Student: The target is a transposase zinc-ribbon domain-containing protein from Desulfovibrionaceae: MWGSSSWKRSAQTTIPCKECKKPLTVKRSCQHVYMECSHCGKKSDIAAYLREMDDALEAFMEGVYCDRV

The starting binder is a nanobody, numbered sequentially along its chain: QVQLQESGGGLVQPGGSLRLSCAASGFTLSNYIMSWVRQAPGEGREWVSDIISPRSLRFYADSVKGRFTIARDNVKNTLYLLMDSLKSDDTAVYYCARADEYSFPGAIDRYAHWGQGTQVTVSS

Here is the predicted structure of the unmutated complex.
């Protein structure tokens, strides 16, 4: 089956950084999914942003589970 | 103090259904990633399902997709696993668990809090 895009390692969200309020990027590594502020450089586990989840983070997480399980 | 208590297991015939419950106390389920994990005799623990709150994103292992449903009741602070079309391979102790940080499914060390488990046995 053909996919239109490869598995993504990052996606831009609208979720504001708790420090600088700029939008966070969600990223994945080999074992973790985390939020990164491109302005501050701070990384946080997605568990810290569950209540702020937007459509971009939701779609990213669906890709994570599709690829790993 | 965080506590998780599973119930609802039992003996069922192949093709049967069960609903497992996990009563949570000491925390609010809707603030966390909650999981069902099972362990068959002589086997390692196998991830079954996650629910990611509050959007209620639900994910399942391939072995149970289409047959199992994870759900929660925020009023009762209770997590459920609705199991349909049960097979002998589903025989296991079923645990609910709380993930305090996200790791990929199958990483057992992501769970700091576990219930004591409930036995599900599927046999004729």
């Amino acid at each position: 089956m053909w996919g239109s895009s490869s598995w993504k390692r990052s996606a831009q969200t609208t979720i504001p950084c708790k420090e600088c309020k700029k939008p966070l990027t969600v990223k994945r590594s080999c074992q973790h999914v985390y939020m990164e502020c491109s302005h501050c450089g701070k990384k946080s586990d997605i568990a810290a942003y569950l209540r702020e989840m937007d459509d971009a983070l939701e779609a990213f997480m669906e890709g994570v589970y599709c690829d790993r399980v | 103090q965080v506590q998780l208590q599973e119930s609802g297991g039992g003996l069922v015939q192949p093709g049967g259904s069960l609903r497992l419950s996990c009563a949570a106390s000491g925390f609010t389920l809707s603030n966390y990633i909650m999981s069902w994990v099972r362990q068959a005799p002589g086997e390692g623990r196998e991830w079954v399902s996650d629910i990611i709150s509050p959007r209620s994103l639900r994910f399942y292992a391939d072995s149970v997709k289409g047959r199992f449903t994870i759900a929660r009741d925020n009023v009762k602070n209770t997590l459920y696993l609705l199991m349909d079309s049960l097979k002998s391979d589903d025989t296991a102790v079923y645990y609910c668990a709380r993930a305090d940080e996200y790791s990929f499914p199958g990483a057992i060390d992501r769970y700091a809090h576990w219930g004591q488990g409930t036995q599900v046995t599927v046999s004729s």

Tutor: All structures and outcomes here are computed predictions, not laboratory measurements.

Student: Would you expect F59→V to loosen the binder's hold on the target?

Tutor: Yes, the predicted hold loosens greatly. F59, in the binder's CDR2 loop, rests against target E62 and Y65. With valine, the binder has no reliable placement, perhaps because the short branched side chain cannot cover the surface the ring does. The starting design remains the baseline.

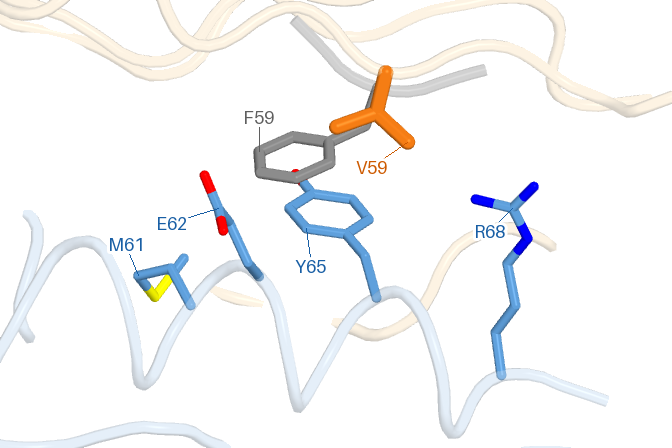
F59→V near target M61, E62, Y65 and R68, with the old side chain gray, the new one orange and target residues blue. In every panel, a dashed line is a polar contact in that particular model; the text follows the consensus of the predictions, so the two can differ.

Student: After D50→F + L57→Y + P105→M, does the binder attach better?

Tutor: No, it is predicted to attach far less well, so the baseline stays. Binder D50 hydrogen-bonds to target Y65, binder L57 lies against target M53 and E58, and binder P105 meets target Y65 and V69. Larger side chains may crowd this area, but the new complex is too uncertain to interpret, and no single replacement can be blamed.

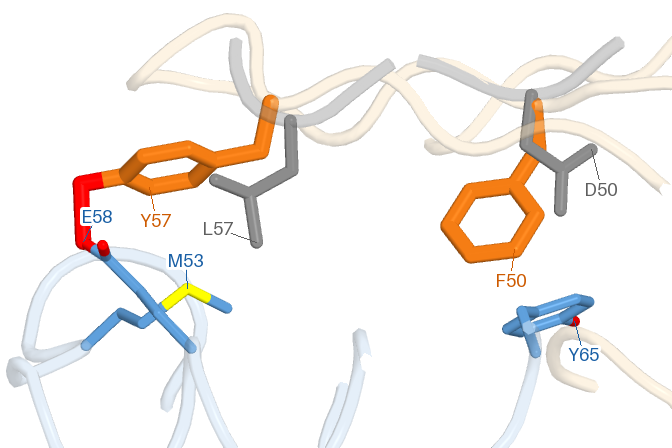
L57→Y and D50→F with target M53, E58 and Y65.

Student: What is the expected outcome of S53→G?

Tutor: Probably improved binding, and this becomes the baseline. Serine and glycine both only graze target L50, but neighboring binder I52 now settles against it. Glycine has no side chain and allows more backbone conformations, which may let CDR2 fit more closely.

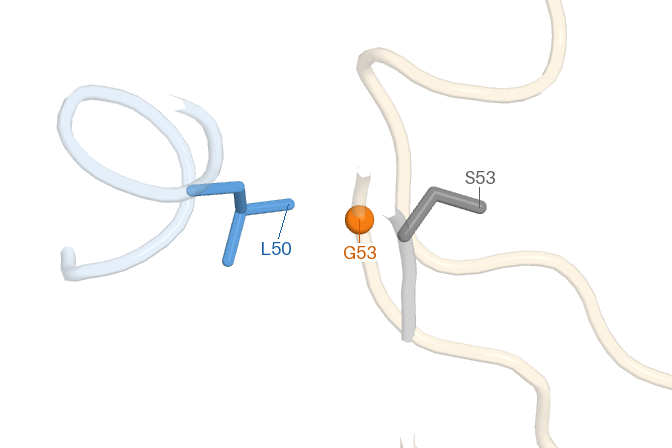
S53→G beside target L50.

Student: Would you expect N31→R to loosen the hold?

Tutor: No, the predicted hold is about the same, and the baseline stays. Binder N31, in CDR1, leans on target R51, and arginine puts a positive charge beside that positive residue. Elsewhere, binder Y102 gains a hydrogen bond to target Y65. Any repulsion seems mild or offset.

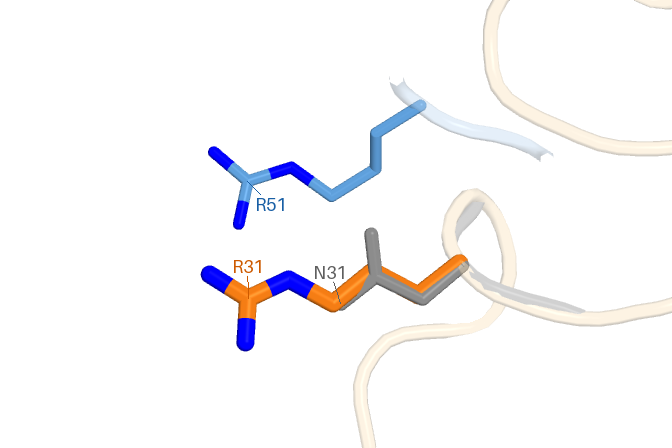
N31→R beside target R51.

Student: Does the binder attach better after G53→W + L57→Y?

Tutor: No, modelled attachment is much weaker, and neither is kept. Binder G53 skims target L50, while binder L57 contacts target M53 and E58. Two bulky rings may not fit here, though without a dependable new structure that remains an inference.

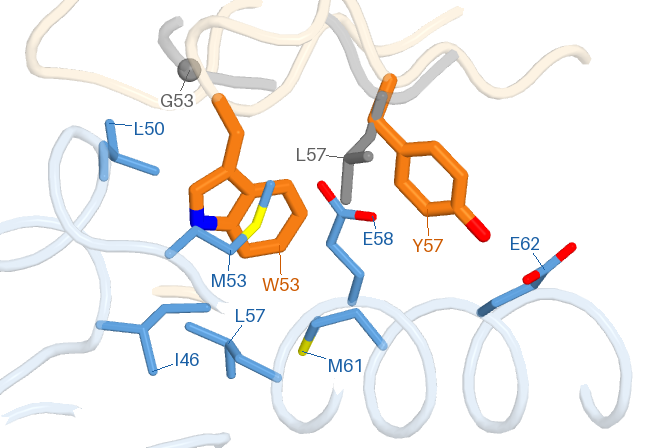
G53→W + L57→Y among target I46, L50, M53, L57, E58, M61 and E62.

Student: What should I expect from R55→H + Y102→L?

Tutor: Diminished binding is predicted, so the baseline stands. Binder R55 forms salt bridges with target D55 and E58 and hydrogen-bonds to the backbone of target M53. Histidine, shorter and mostly neutral, merely rests on that methionine. In CDR3, binder Y102 sits among target V33, I46, M61, V64 and Y65. Leucine adds a backbone hydrogen bond to target V33 but no longer reaches the last two. Either loss could matter.

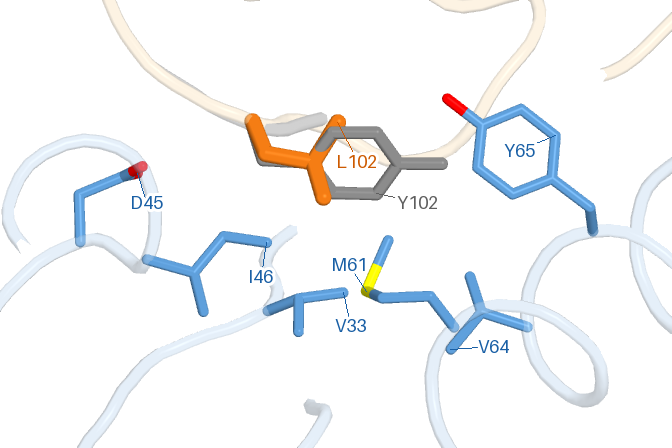
Y102→L with target V33, D45, I46, M61, V64 and Y65.

Student: Would I52→M + Y102→F loosen the hold?

Tutor: No, it tightens the predicted hold, and both join the baseline. The flexible methionine keeps isoleucine's contacts with target L50 and Y65 and also reaches target M53, which binder R55 lets go. Phenylalanine retains tyrosine's contacts, including the backbone hydrogen bond to target D45, so this largely hydrophobic pocket seems not to need the hydroxyl. The two contributions cannot be separated.

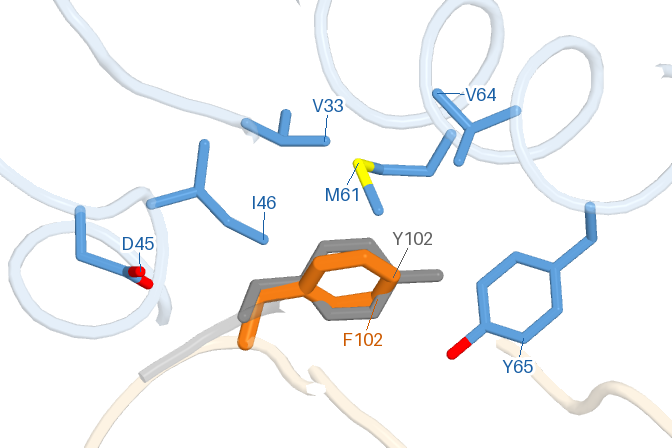
Y102→F with target V33, D45, I46, M61, V64 and Y65.

Student: After F59→Q + F102→V + R110→L, does it attach better?

Tutor: No, it is predicted to attach far less well, and the step is discarded. It removes two rings that both touch target M61 and Y65, plus an arginine that hydrogen-bonds to target H32 and the backbone of target Q31. No trustworthy arrangement emerges, so the cost of each loss is unknown.

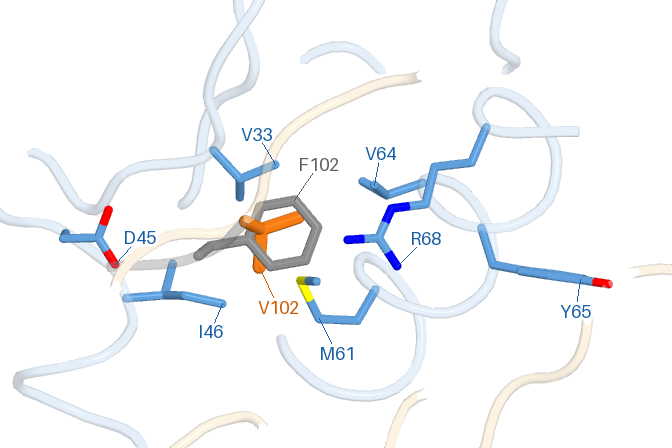
F102→V with target V33, D45, I46, M61, V64, Y65 and R68.

Student: What is the expected outcome of N31→D?

Tutor: Probably unchanged binding, so the baseline stays. Asparagine only brushes target L50 and R51, whereas aspartate forms a salt bridge with that arginine. Meanwhile, binder P105 loses contact with target V69. A new charge pair need not help, perhaps because water competes for both partners.

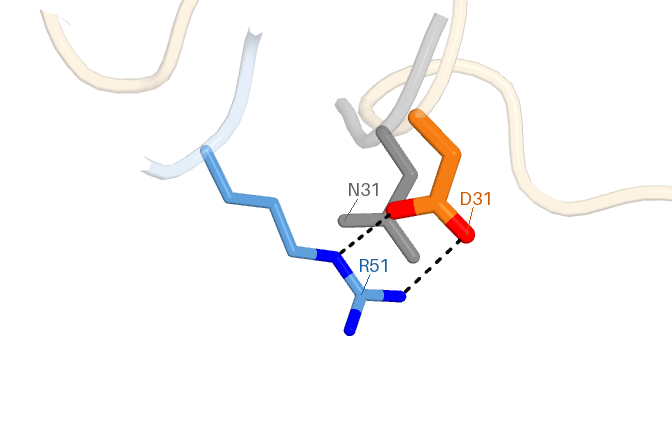
N31→D beside target R51.

Student: Would you expect N31→D + A99→I + F104→L to loosen the hold?

Tutor: No, the computed hold tightens, and all three enter the baseline. This time binder D31 hardly reaches target R51, and binder position 99 has no consistent target contact before or after. At binder 104, leucine keeps target V64 and trades target Q31 and V33 for R68. Binder W47 also gains target R68, and binder R110 hydrogen-bonds to target Y65. CDR3 may sit more favorably, but no replacement earns the credit alone.

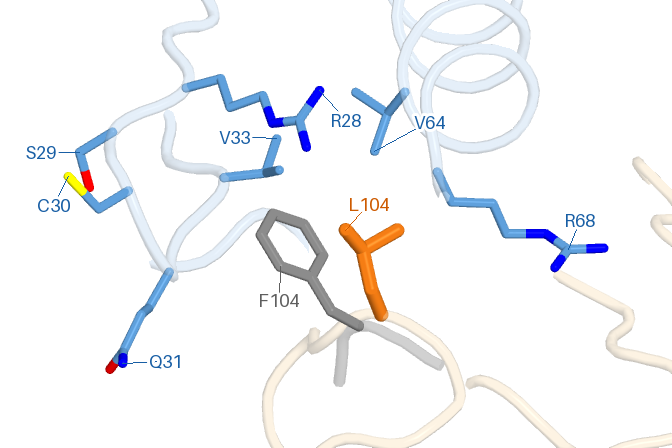
F104→L with target R28, S29, C30, Q31, V33, V64 and R68.

Student: Does it attach better after Y32→R?

Tutor: No, it is predicted to attach about as before, and the baseline is retained. Both side chains only graze target L50, which may be why such different chemistry matters so little.

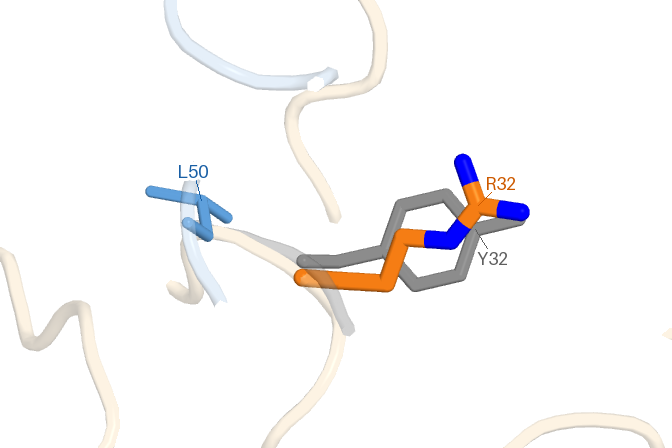
Y32→R beside target L50.

Student: What is expected from D31→T + F102→D + L104→F?

Tutor: Greatly diminished binding is predicted, so none is kept. Threonine rests on target R51, and binder F104 adds target Q31, H32 and V33. Binder D102 keeps the backbone hydrogen bond to target D45, but abandons the hydrophobic pocket and brings two negative charges together. That is a plausible cause, though this step does not isolate it.

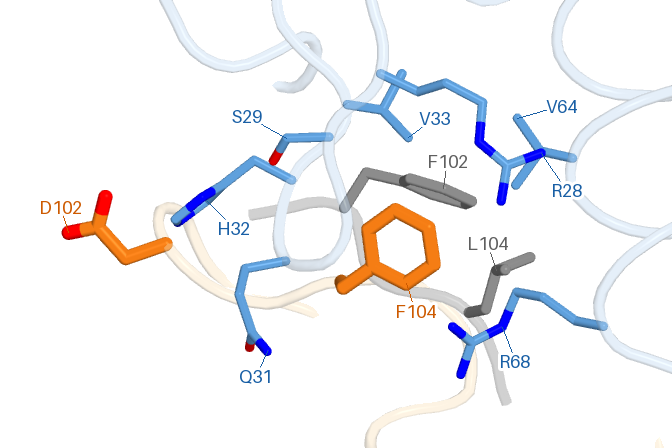
L104→F and F102→D, with the old binder laid onto the new pose, near target R28, S29, Q31, H32, V33, V64 and R68.

Student: Would G53→E loosen the hold?

Tutor: Yes, the predicted hold loosens sharply, so glycine stays. Glutamate, like glycine, scarcely meets target L50. Binder M52 loses target M53, while binder R55 gains contacts there, so the contacts hardly explain so large a drop. Since glycine also outperforms serine, the loop may need its small size or backbone freedom.

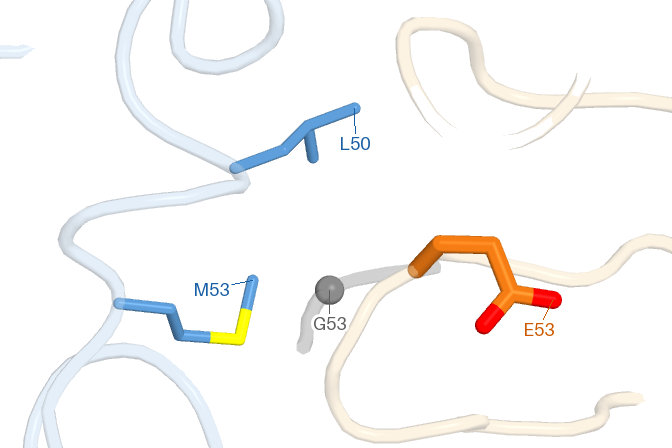
G53→E beside target L50 and M53.

Student: After D50→S + L57→V, does it attach better?

Tutor: No, modelled attachment is far poorer, and the baseline stands. Serine loses aspartate's hydrogen bond and close contact with target Y65. Valine keeps target E58 but exchanges target E62 for M53. Binder W47 and L104 also lose target R68 and V64, respectively, suggesting that the shorter pair disturbs the wider fit.

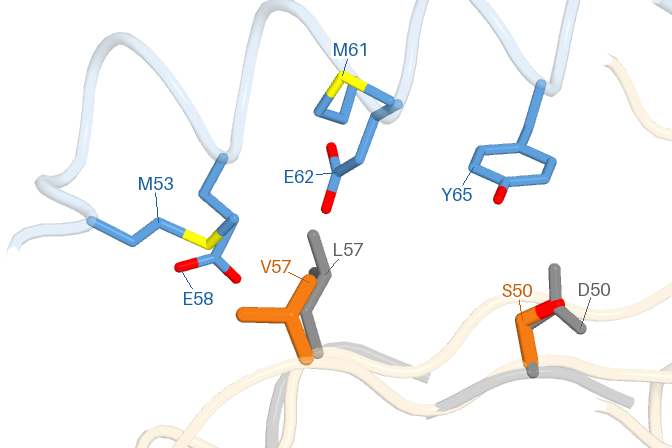
D50→S + L57→V with target M53, E58, M61, E62 and Y65.

Student: What is the expected outcome of P54→K + E101→Y + F102→Y?

Tutor: Much weaker binding is expected, so the step is dropped. Binder 54 still touches target R51, now with a potentially repulsive lysine, and binder 101 still touches target D45. Binder Y102 gains hydrogen bonds to target H32 and Y65 but loses target V64, while binder L104 loses target V64 and R68. The added bonds apparently cannot make up for the lost packing.

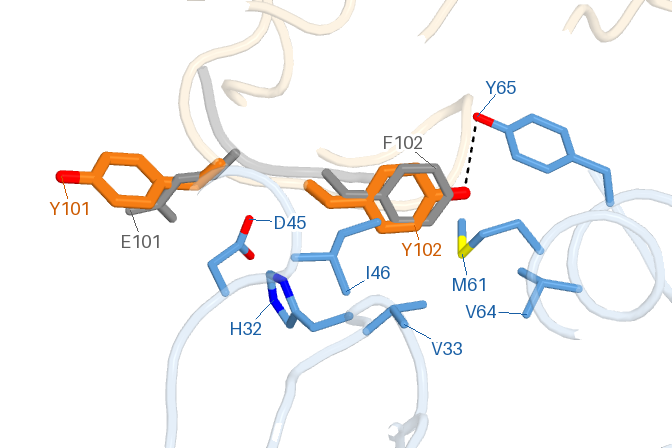
F102→Y and E101→Y with target H32, V33, D45, I46, M61, V64 and Y65.

Student: Would you expect G53→V + F102→Y + P105→Y to loosen the hold?

Tutor: Yes, the computed hold is much looser, and the baseline stays. Binder Y102 preserves the pocket contacts, and valine only skims target L50. Binder P105 lies against target Y65 and R68, whereas its replacement merely brushes target C30 and Q31. Losing glycine's freedom or proline's rigidity could reshape the loops.

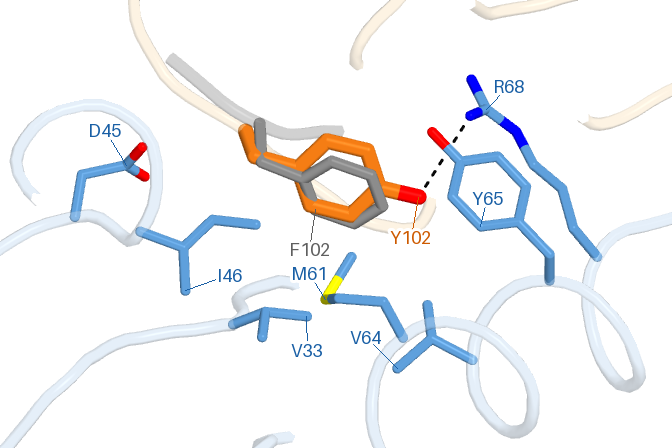
F102→Y with target V33, D45, I46, M61, V64, Y65 and R68.

Student: Which design is best overall?

Tutor: The one carrying N31→D + I52→M + S53→G + A99→I + Y102→F + F104→L. It has a confidently modelled interface and is predicted to bind far better than the start.

Its sequence is: QVQLQESGGGLVQPGGSLRLSCAASGFTLSDYIMSWVRQAPGEGREWVSDIMGPRSLRFYADSVKGRFTIARDNVKNTLYLLMDSLKSDDTAVYYCARIDEFSLPGAIDRYAHWGQGTQVTVSS

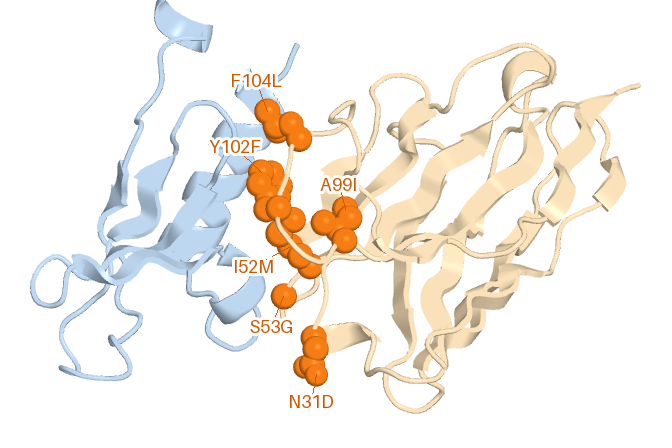
The whole final complex, with the target pale blue, the binder pale orange and side chains that differ from the start as orange spheres.

Student: So what does this target want from a binder?

Tutor: The predictions favor an aromatic ring at binder 102, phenylalanine in the best design, filling the pocket of target V33, I46, M61, V64 and Y65. They also favor surrounding target Y65 with packing from binder W47, M52, F59 and P105 and hydrogen bonds from binder D50 and R110. Binder R55 supplies a positive charge for target D55 and E58, while leucines at binder 57 and 104 add packing.

The clearest preferences, from single replacements, are phenylalanine at binder 59 and glycine at 53; the others rest on contacts and combined steps. Binder 31 and 32 tolerate charge without gaining from it. The predictions argue against shrinking the rings, putting an acid in the pocket, adding a side chain at binder 53, or giving up close packing around target V64, Y65 and R68.